The target is a transcriptional regulator with an XRE-family HTH domain, from Paenibacillus.

Target sequence: MPLTVESLYKVRSMRGLSLYDIARLAGVSESYISKIEKGQRPLTAKLARKIIEKLELTPDRLEQLVRAYDEFNYGGLRYKRK

Starting minibinder, 94 residues: DELREFVEALIRKARRQERLFEEQGEGGELSEAQKRLFEEVLEILEQLKNGEISEEEAIRRLRELEREAARVFSGDEASIFRYMLRAFAAALAQ

This is the structural model for those sequences.
């Protein structure tokens, strides 16, 4: 599984990492990471590889974290009211 | 009723996570302390489902388990377990 803008957001959410934490690991500003997450700048392959390396994300680990995020955010956690 | 069905869904999610941790964890088995944490989550949800505790009490107890989770699990398992606790508490607080 490749790292995308969507999976980056999910992974950092599951690990409790802020924009600041990602920016420091990647060697860029918070503003730059924020723009990437908003779709205003691309997540380049070079930056994605650096983030993968710094977070020690294997394809299996990335899949695990994304699956957990989806289970707890999209998998029916809403209490349905009448 | 609707609350019962909702809490049953949370119970199924917790049991699913326990199975996934067992399948992907080191050594293939959870420690006794790790199994006890899952049992505590399930006990809270069962008591809520049966009307034995309030939603507020269930939320309080789930949030208290976060500290224990950090001691009992490590790495991404700790992150996922704590995220689950927060997600369940937030869903009940709606």
């Amino acid at each position: 599984m490749p790292l995308t803008v969507e999976s980056l957001y999910k992974v950092r959410s599951m690990r409790g990492l802020s924009l600041y934490d990602i920016a420091r690991l990647a060697g860029v500003s918070e503003s730059y990471i924020s723009k990437i997450e908003k779709g205003q700048r691309p997540l380049t392959a070079k930056l994605a590889r650096k983030i993968i390396e710094k977070l020690e994300l294997t394809p299996d680990r990335l899949e695990q974290l994304v699956r957990a995020y989806d289970e707890f955010n999209y998998g029916g956690l809403r209490y349905k009211r009448k | 009723d609707e609350l019962r069905e909702f809490v049953e869904a949370l119970i199924r999610k917790a049991r699913r996570q326990e199975r996934l941790f067992e399948e992907q964890g080191e050594g293939g088995e959870l420690s006794e302390a790790q199994k006890r944490l899952f049992e505590e989550v399930l006990e809270i949800l069962e008591q809520l489902k049966n009307g034995e505790i309030s939603e507020e009490e269930a939320i309080r107890r789930l949030r208290e388990l976060e500290r224990e989770a950090a001691r009992v699990f490590s790495g991404d398992e700790a992150s996922i377990f704590r995220y689950m606790l927060r997600a369940f508490a937030a869903a009940l607080a709606q």

Every structure described here, and every gain, loss or tie in binding, is a computational estimate rather than a measurement.

## Variant 1: L20Q, D76E, I80L

The L20Q/D76E/I80L variant, set against the starting design, was predicted to be a far weaker binder. On the binder's helix 4, D76 had formed salt bridges with target R15 and R61, while I80 nestled among target M14, Q64, L65 and A68. L20, on helix 1, had only grazed target R67. The variant could not be placed reliably on the target, and no single substitution could be blamed. The starting sequence remained the working design.

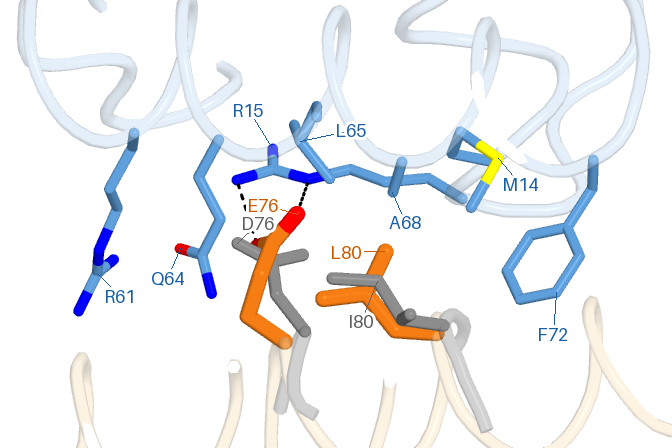
Binder I80L and D76E near target M14, R15, R61 and L65, with old side chains in gray, new ones in orange and target residues in blue. Each close-up shows one of several predicted models, with close polar atoms joined by dashes; the discussion ignores those that don't recur across predictions.

## Variant 2: R16K

With R16K, the binder was expected to hold the target about as strongly as the working design. Lysine, like arginine, lay against target E71 and formed a salt bridge with it, suggesting that either long, positive side chain served here. The substitution was not kept.

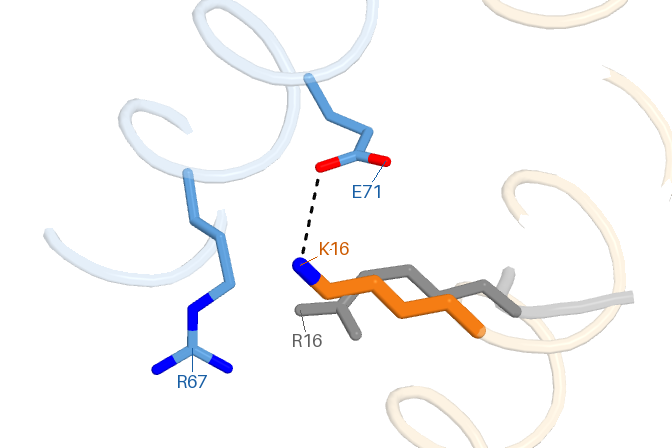
Binder R16K beside target R67 and E71.

## Variant 3: R16P, Q24D, I80V

The R16P/Q24D/I80V variant was compared with the working design, and its predicted binding was far worse. Binder position 16 lost its salt bridge to target E71, and position 24 its hydrogen bond to target Q64. The smaller V80 still reached target M14 and A68 but no longer Q64 or L65. Proline may also have disturbed helix 1, since it cannot donate a backbone hydrogen bond.

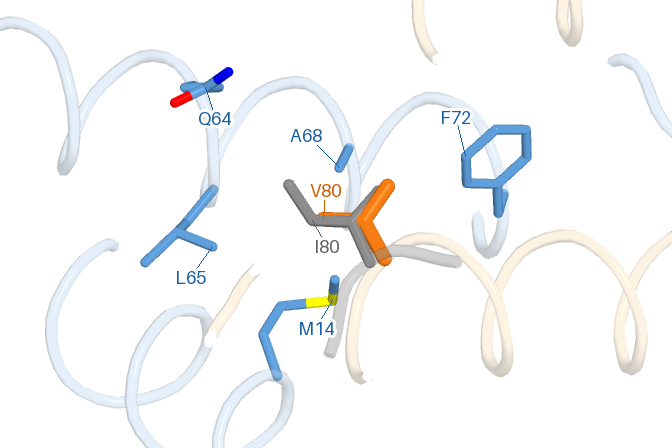
Binder I80V among target M14, Q64, L65 and A68.

## Variant 4: E2R, R12A, Y83F

The E2R/R12A/Y83F variant was modelled as roughly equivalent to the working design and was not carried forward. Lacking a hydroxyl, binder F83 lost the hydrogen bond to target N73, but its ring still rested on target M14 and F72. Binder position 2 remained a glancing contact, and position 12 had no lasting contact before or after. The ring at 83 seemed to matter more than its hydroxyl.

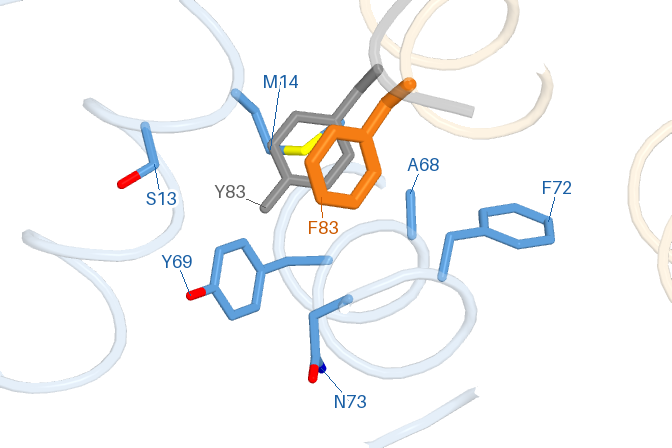
Binder Y83F with target M14, Y69, F72 and N73.

## Variant 5: I80Y

With I80Y, the binder was predicted to bind far less strongly than the working design. Isoleucine had fitted among target M14, Q64, L65 and A68, whereas tyrosine gave no dependable model of the complex. Its bulky ring and polar tip were probably too much for this snug, largely nonpolar site.

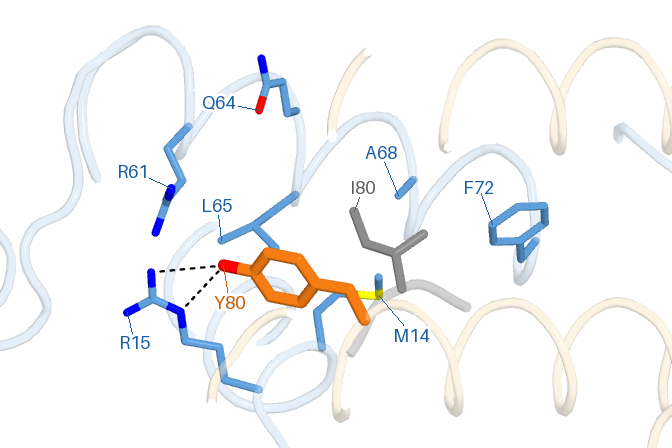
Binder I80Y facing target M14, Q64, L65 and A68.

## Variant 6: K13N, S79F, Y83Q

The K13N/S79F/Y83Q variant was weighed against the working design, and its computed binding was far worse. No convincing bound arrangement emerged. Binder K13 had reached the backbone of target E71 and G75 and paired with E71's charge, while binder Y83 had covered target M14 and F72. Shorter polar side chains plausibly did neither job well, though added bulk at binder position 79 may also have contributed.

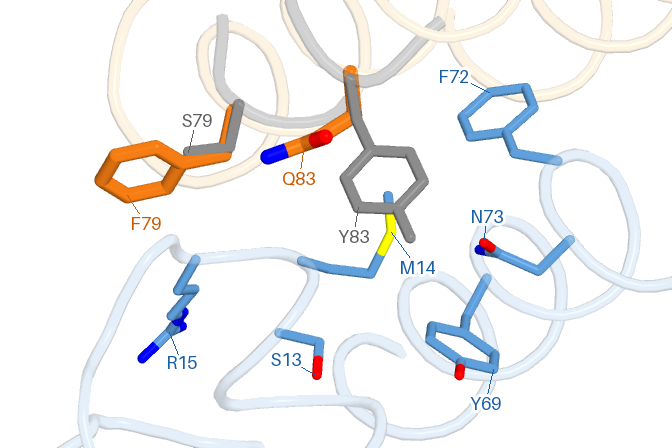
Binder Y83Q and S79F near target M14, R15, F72 and N73.

## Variant 7: S79M

The S79M variant, set against the working design, was a weaker binder in the prediction. Serine had only brushed target M14 and R15, and methionine pressed against both. Meanwhile, binder K13 lost its hydrogen bonds to the backbone of target E71 and G75. Extra bulk on helix 4 may have shifted the binder at the expense of helix 1.

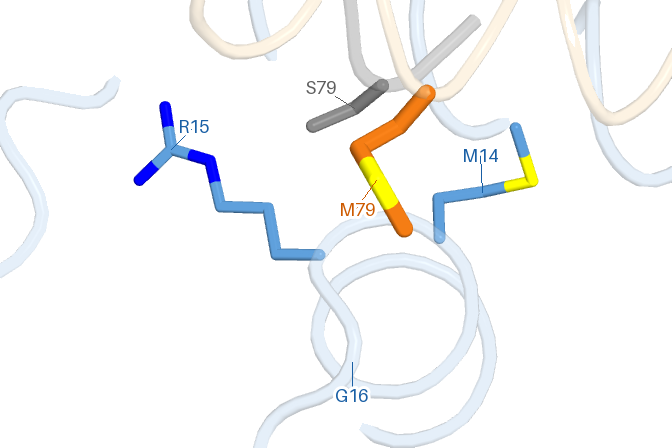
Binder S79M next to target M14, R15 and G16.

## Variant 8: Q24S, S79L, A91I

Carrying Q24S, S79L and A91I, the binder was expected to bind far more weakly than the working design. Binder S24 lost the hydrogen bond to target Q64, binder L79 leaned on target R15, and binder I91 met target Y74 instead of L77. Binder K13 again let go of target G75. This fitted the idea that larger residues at 79 disturb the fit, although the three effects could not be separated.

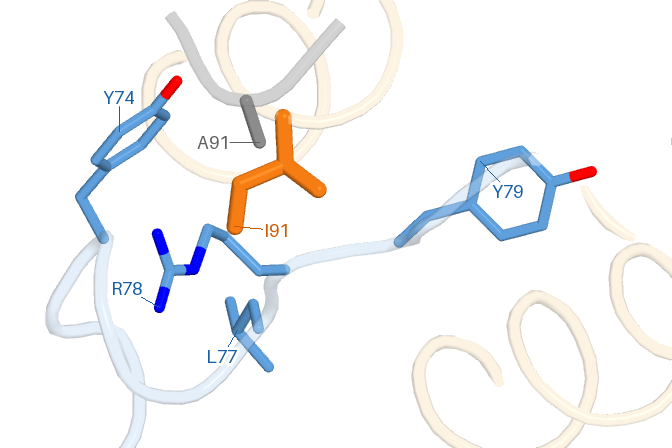
Binder A91I with target Y74 and L77.

## Variant 9: E2V

The E2V variant was compared with the working design, and its predicted binding was about the same. Valine settled against target Y79 and K82, where glutamate had only skimmed Y79. Extra contact near the end of the target chain apparently added little, and E2V was not kept.

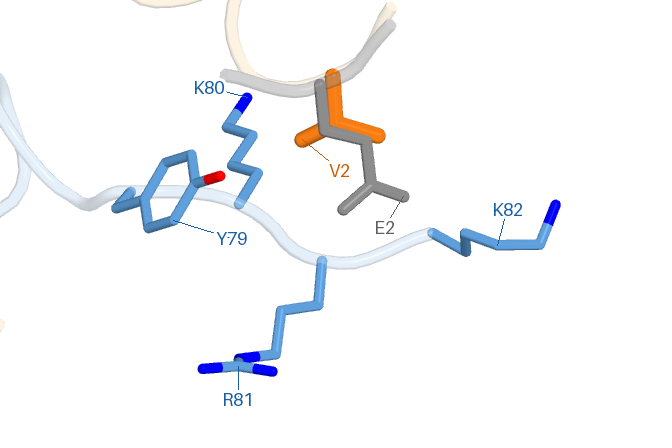
Binder E2V near target Y79 and K82.

## Variant 10: L10M, Q17I, Q24K

The L10M/Q17I/Q24K variant was predicted to be a stronger binder than the working design. Binder M10 rested on target L77, which leucine had hardly reached. Binder I17 offered a nonpolar surface to target A68 as well as F72, and binder K24 traded a hydrogen bond with target Q64 for a salt bridge with target E63.

Binder K13 also rearranged, giving up its bonds to target E71 and G75 for the backbone of target F72 and Y74. Fuller hydrophobic packing may explain the gain, but none of the substitutions was tested alone. All three entered the working design.

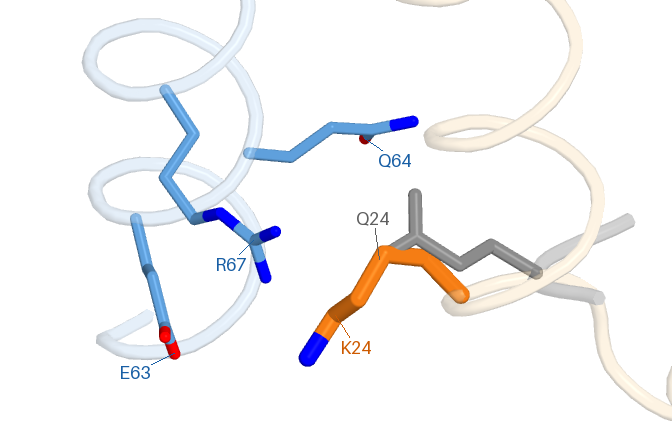
Binder Q24K beside target E63, Q64 and R67.

## Variant 11: L3Y

With L3Y added, the binder was expected to bind more strongly than the new working design. Tyrosine touched target Y79 as leucine had, perhaps with a better fit between two aromatic rings. Elsewhere, binder R16 gained a hydrogen bond to the backbone of target Y74, and target R81 picked up a salt bridge with binder E55 and a hydrogen bond to the backbone of binder L92. These gains seemingly outweighed the loss of binder K24's bridge to target E63. L3Y was carried forward.

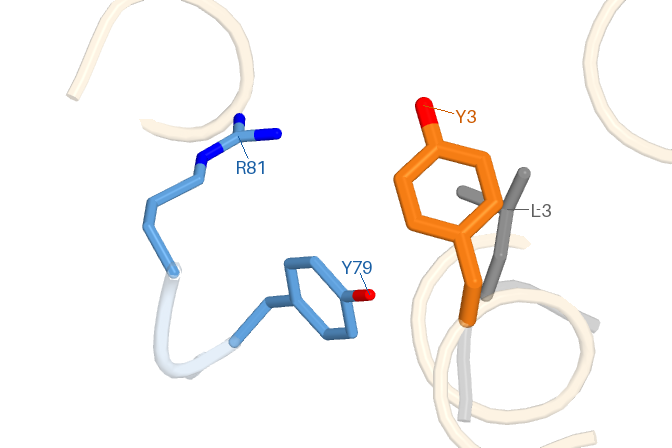
Binder L3Y with target Y79 and R81.

## Variant 12: K13Y

The K13Y variant was weighed against the working design, and its computed binding was far worse. In that design, lysine donated hydrogen bonds to the backbone of target F72, Y74 and G75. Tyrosine kept only the bond to G75, and binder Y3 and F88 lost contact with target Y79 and F72, respectively. New salt bridges elsewhere did not compensate. A rigid ring with a hydroxyl probably could not replace a flexible chain whose charged tip serves several carbonyls at once.

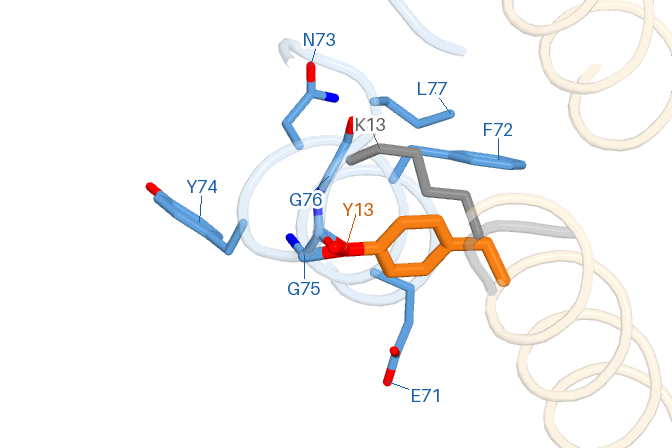
Binder K13Y against the target stretch from E71 to L77.

## Variant 13: E2L

The E2L variant, set against the working design, was modelled as a weaker binder. Glutamate by now lay against target Y79, which leucine only grazed. Binder K13 also slipped from the backbone of target F72 and Y74 toward E71. The contacts did not explain how the change reached that far, and valine's earlier neutrality argued against a simple need for charge at position 2.

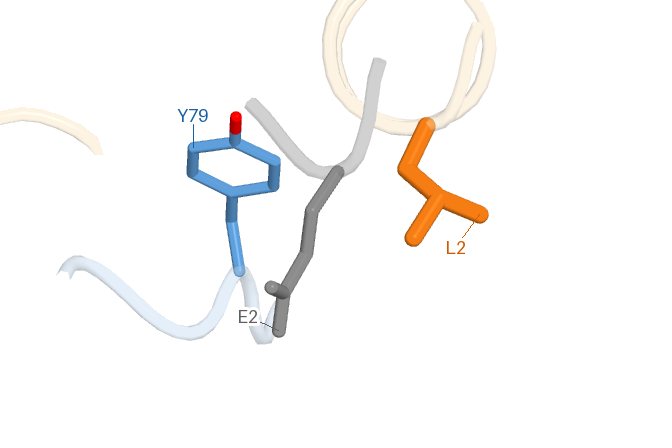
Binder E2L beside target Y79.

## Variant 14: A91N

With A91N, the binder was predicted to bind about as strongly as the working design. Asparagine kept alanine's contact with target L77, and binder K24 regained its salt bridge to target E63. The position apparently had room for a modest polar side chain, but alanine stayed.

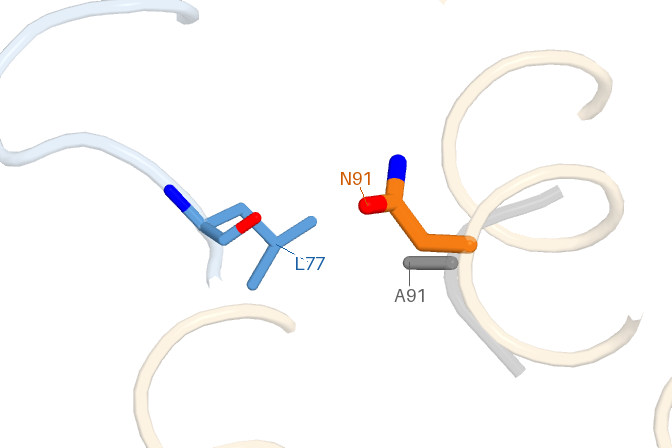
Binder A91N next to target L77.

## Variant 15: K13L, Y83I, A87E

The K13L/Y83I/A87E variant was compared with the working design, and its predicted binding was worse. Binder L13 still touched target F72 and L77, but its side chain could make no hydrogen bonds. Binder I83 held target M14 and F72 while losing S13 and N73. Binder E87 gave up alanine's contact with target F72 and brought a charge near the nonpolar target L77. Any of these could have contributed.

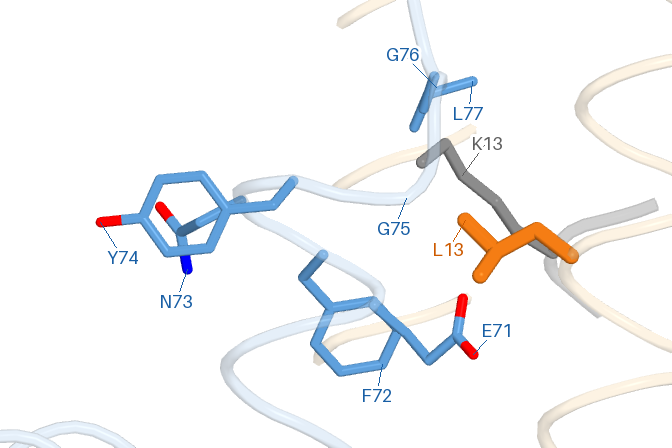
Binder K13L with target E71, F72, Y74, G75 and L77.

## Variant 16: R16K, E55D, A87L

The R16K/E55D/A87L variant was expected to be a weaker binder than the working design. Binder K16 formed a salt bridge with target E71 in place of arginine's hydrogen bonds to the backbone of target E71 and Y74. The shorter D55 lost its bridge to target R81, while binder L87 added contact with target L77. R16K had been neutral earlier, so either arginine had become more valuable in its new role or the other substitutions carried the cost.

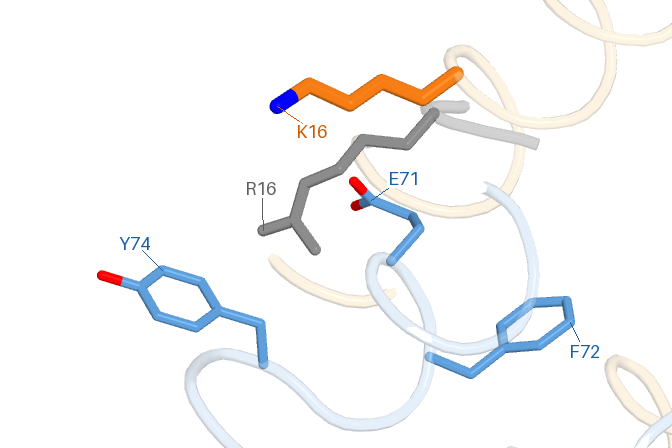
Binder R16K near target E71, F72 and Y74.

## Variant 17: F6V, K24F, Q94F

With F6V, K24F and Q94F, the binder was predicted to bind far less strongly than the working design. Binder F6 had spanned target L77, R78 and Y79, but valine reached only Y79. The backbone at binder positions 92 and 94 lost its hydrogen bonds to target R81, and binder R16 lost those to the target backbone. Binder F24 did spread over target D60, E63 and Q64, though that polar patch was probably a poor partner for a hydrophobic ring.

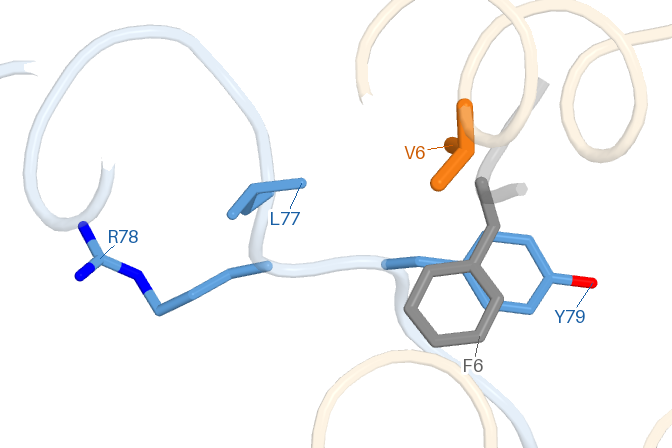
Binder F6V facing target L77, R78 and Y79.

## What this target wants from a binder

The best design overall was variant 11, carrying L3Y, L10M, Q17I and Q24K. It was predicted to bind far better than the starting design, with a confidently modelled interface.

Final sequence: DEYREFVEAMIRKARRIERLFEEKGEGGELSEAQKRLFEEVLEILEQLKNGEISEEEAIRRLRELEREAARVFSGDEASIFRYMLRAFAAALAQ

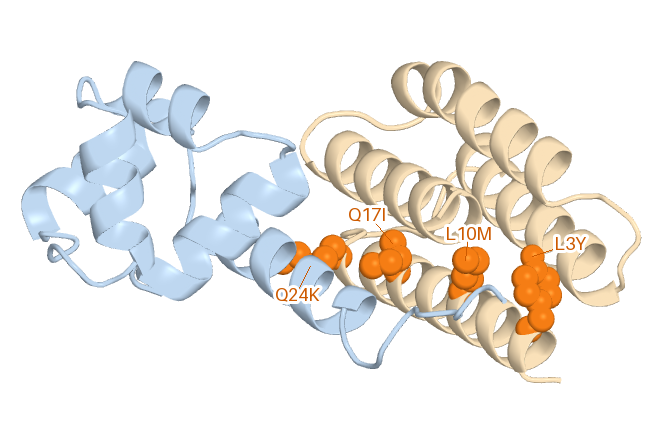
The whole final complex, with the target in pale blue, the binder in pale orange and the side chains changed by L3Y, L10M, Q17I and Q24K as orange spheres.

The predictions favored a hydrophobic face built from binder helices 1 and 4. On helix 4, that meant isoleucine at 80 among target M14, Q64, L65 and A68, and an aromatic ring at 83 over target M14 and F72. Binder M10, I17, M84, A87, F88 and A91 surrounded target F72 and L77, while the aromatic Y3 and F6 met target Y79.

They also favored polar contacts with the target's C-terminal stretch, above all lysine at binder position 13, bonded to the backbone of target F72, Y74 and G75, with arginine at 16 alongside. Acidic binder residues E23, E55 and D76 paired with target R67, R81 and R15, respectively, though none was tested alone.

The predictions disfavored tyrosine at binder position 13 or 80, leucine at 2 and added bulk at 79. Evidence against proline at 16, a smaller residue at 6 and charge at 87 came only from combined substitutions. Throughout, extra local contact was no guarantee of better predicted binding, because a new side chain often came with lost contacts elsewhere.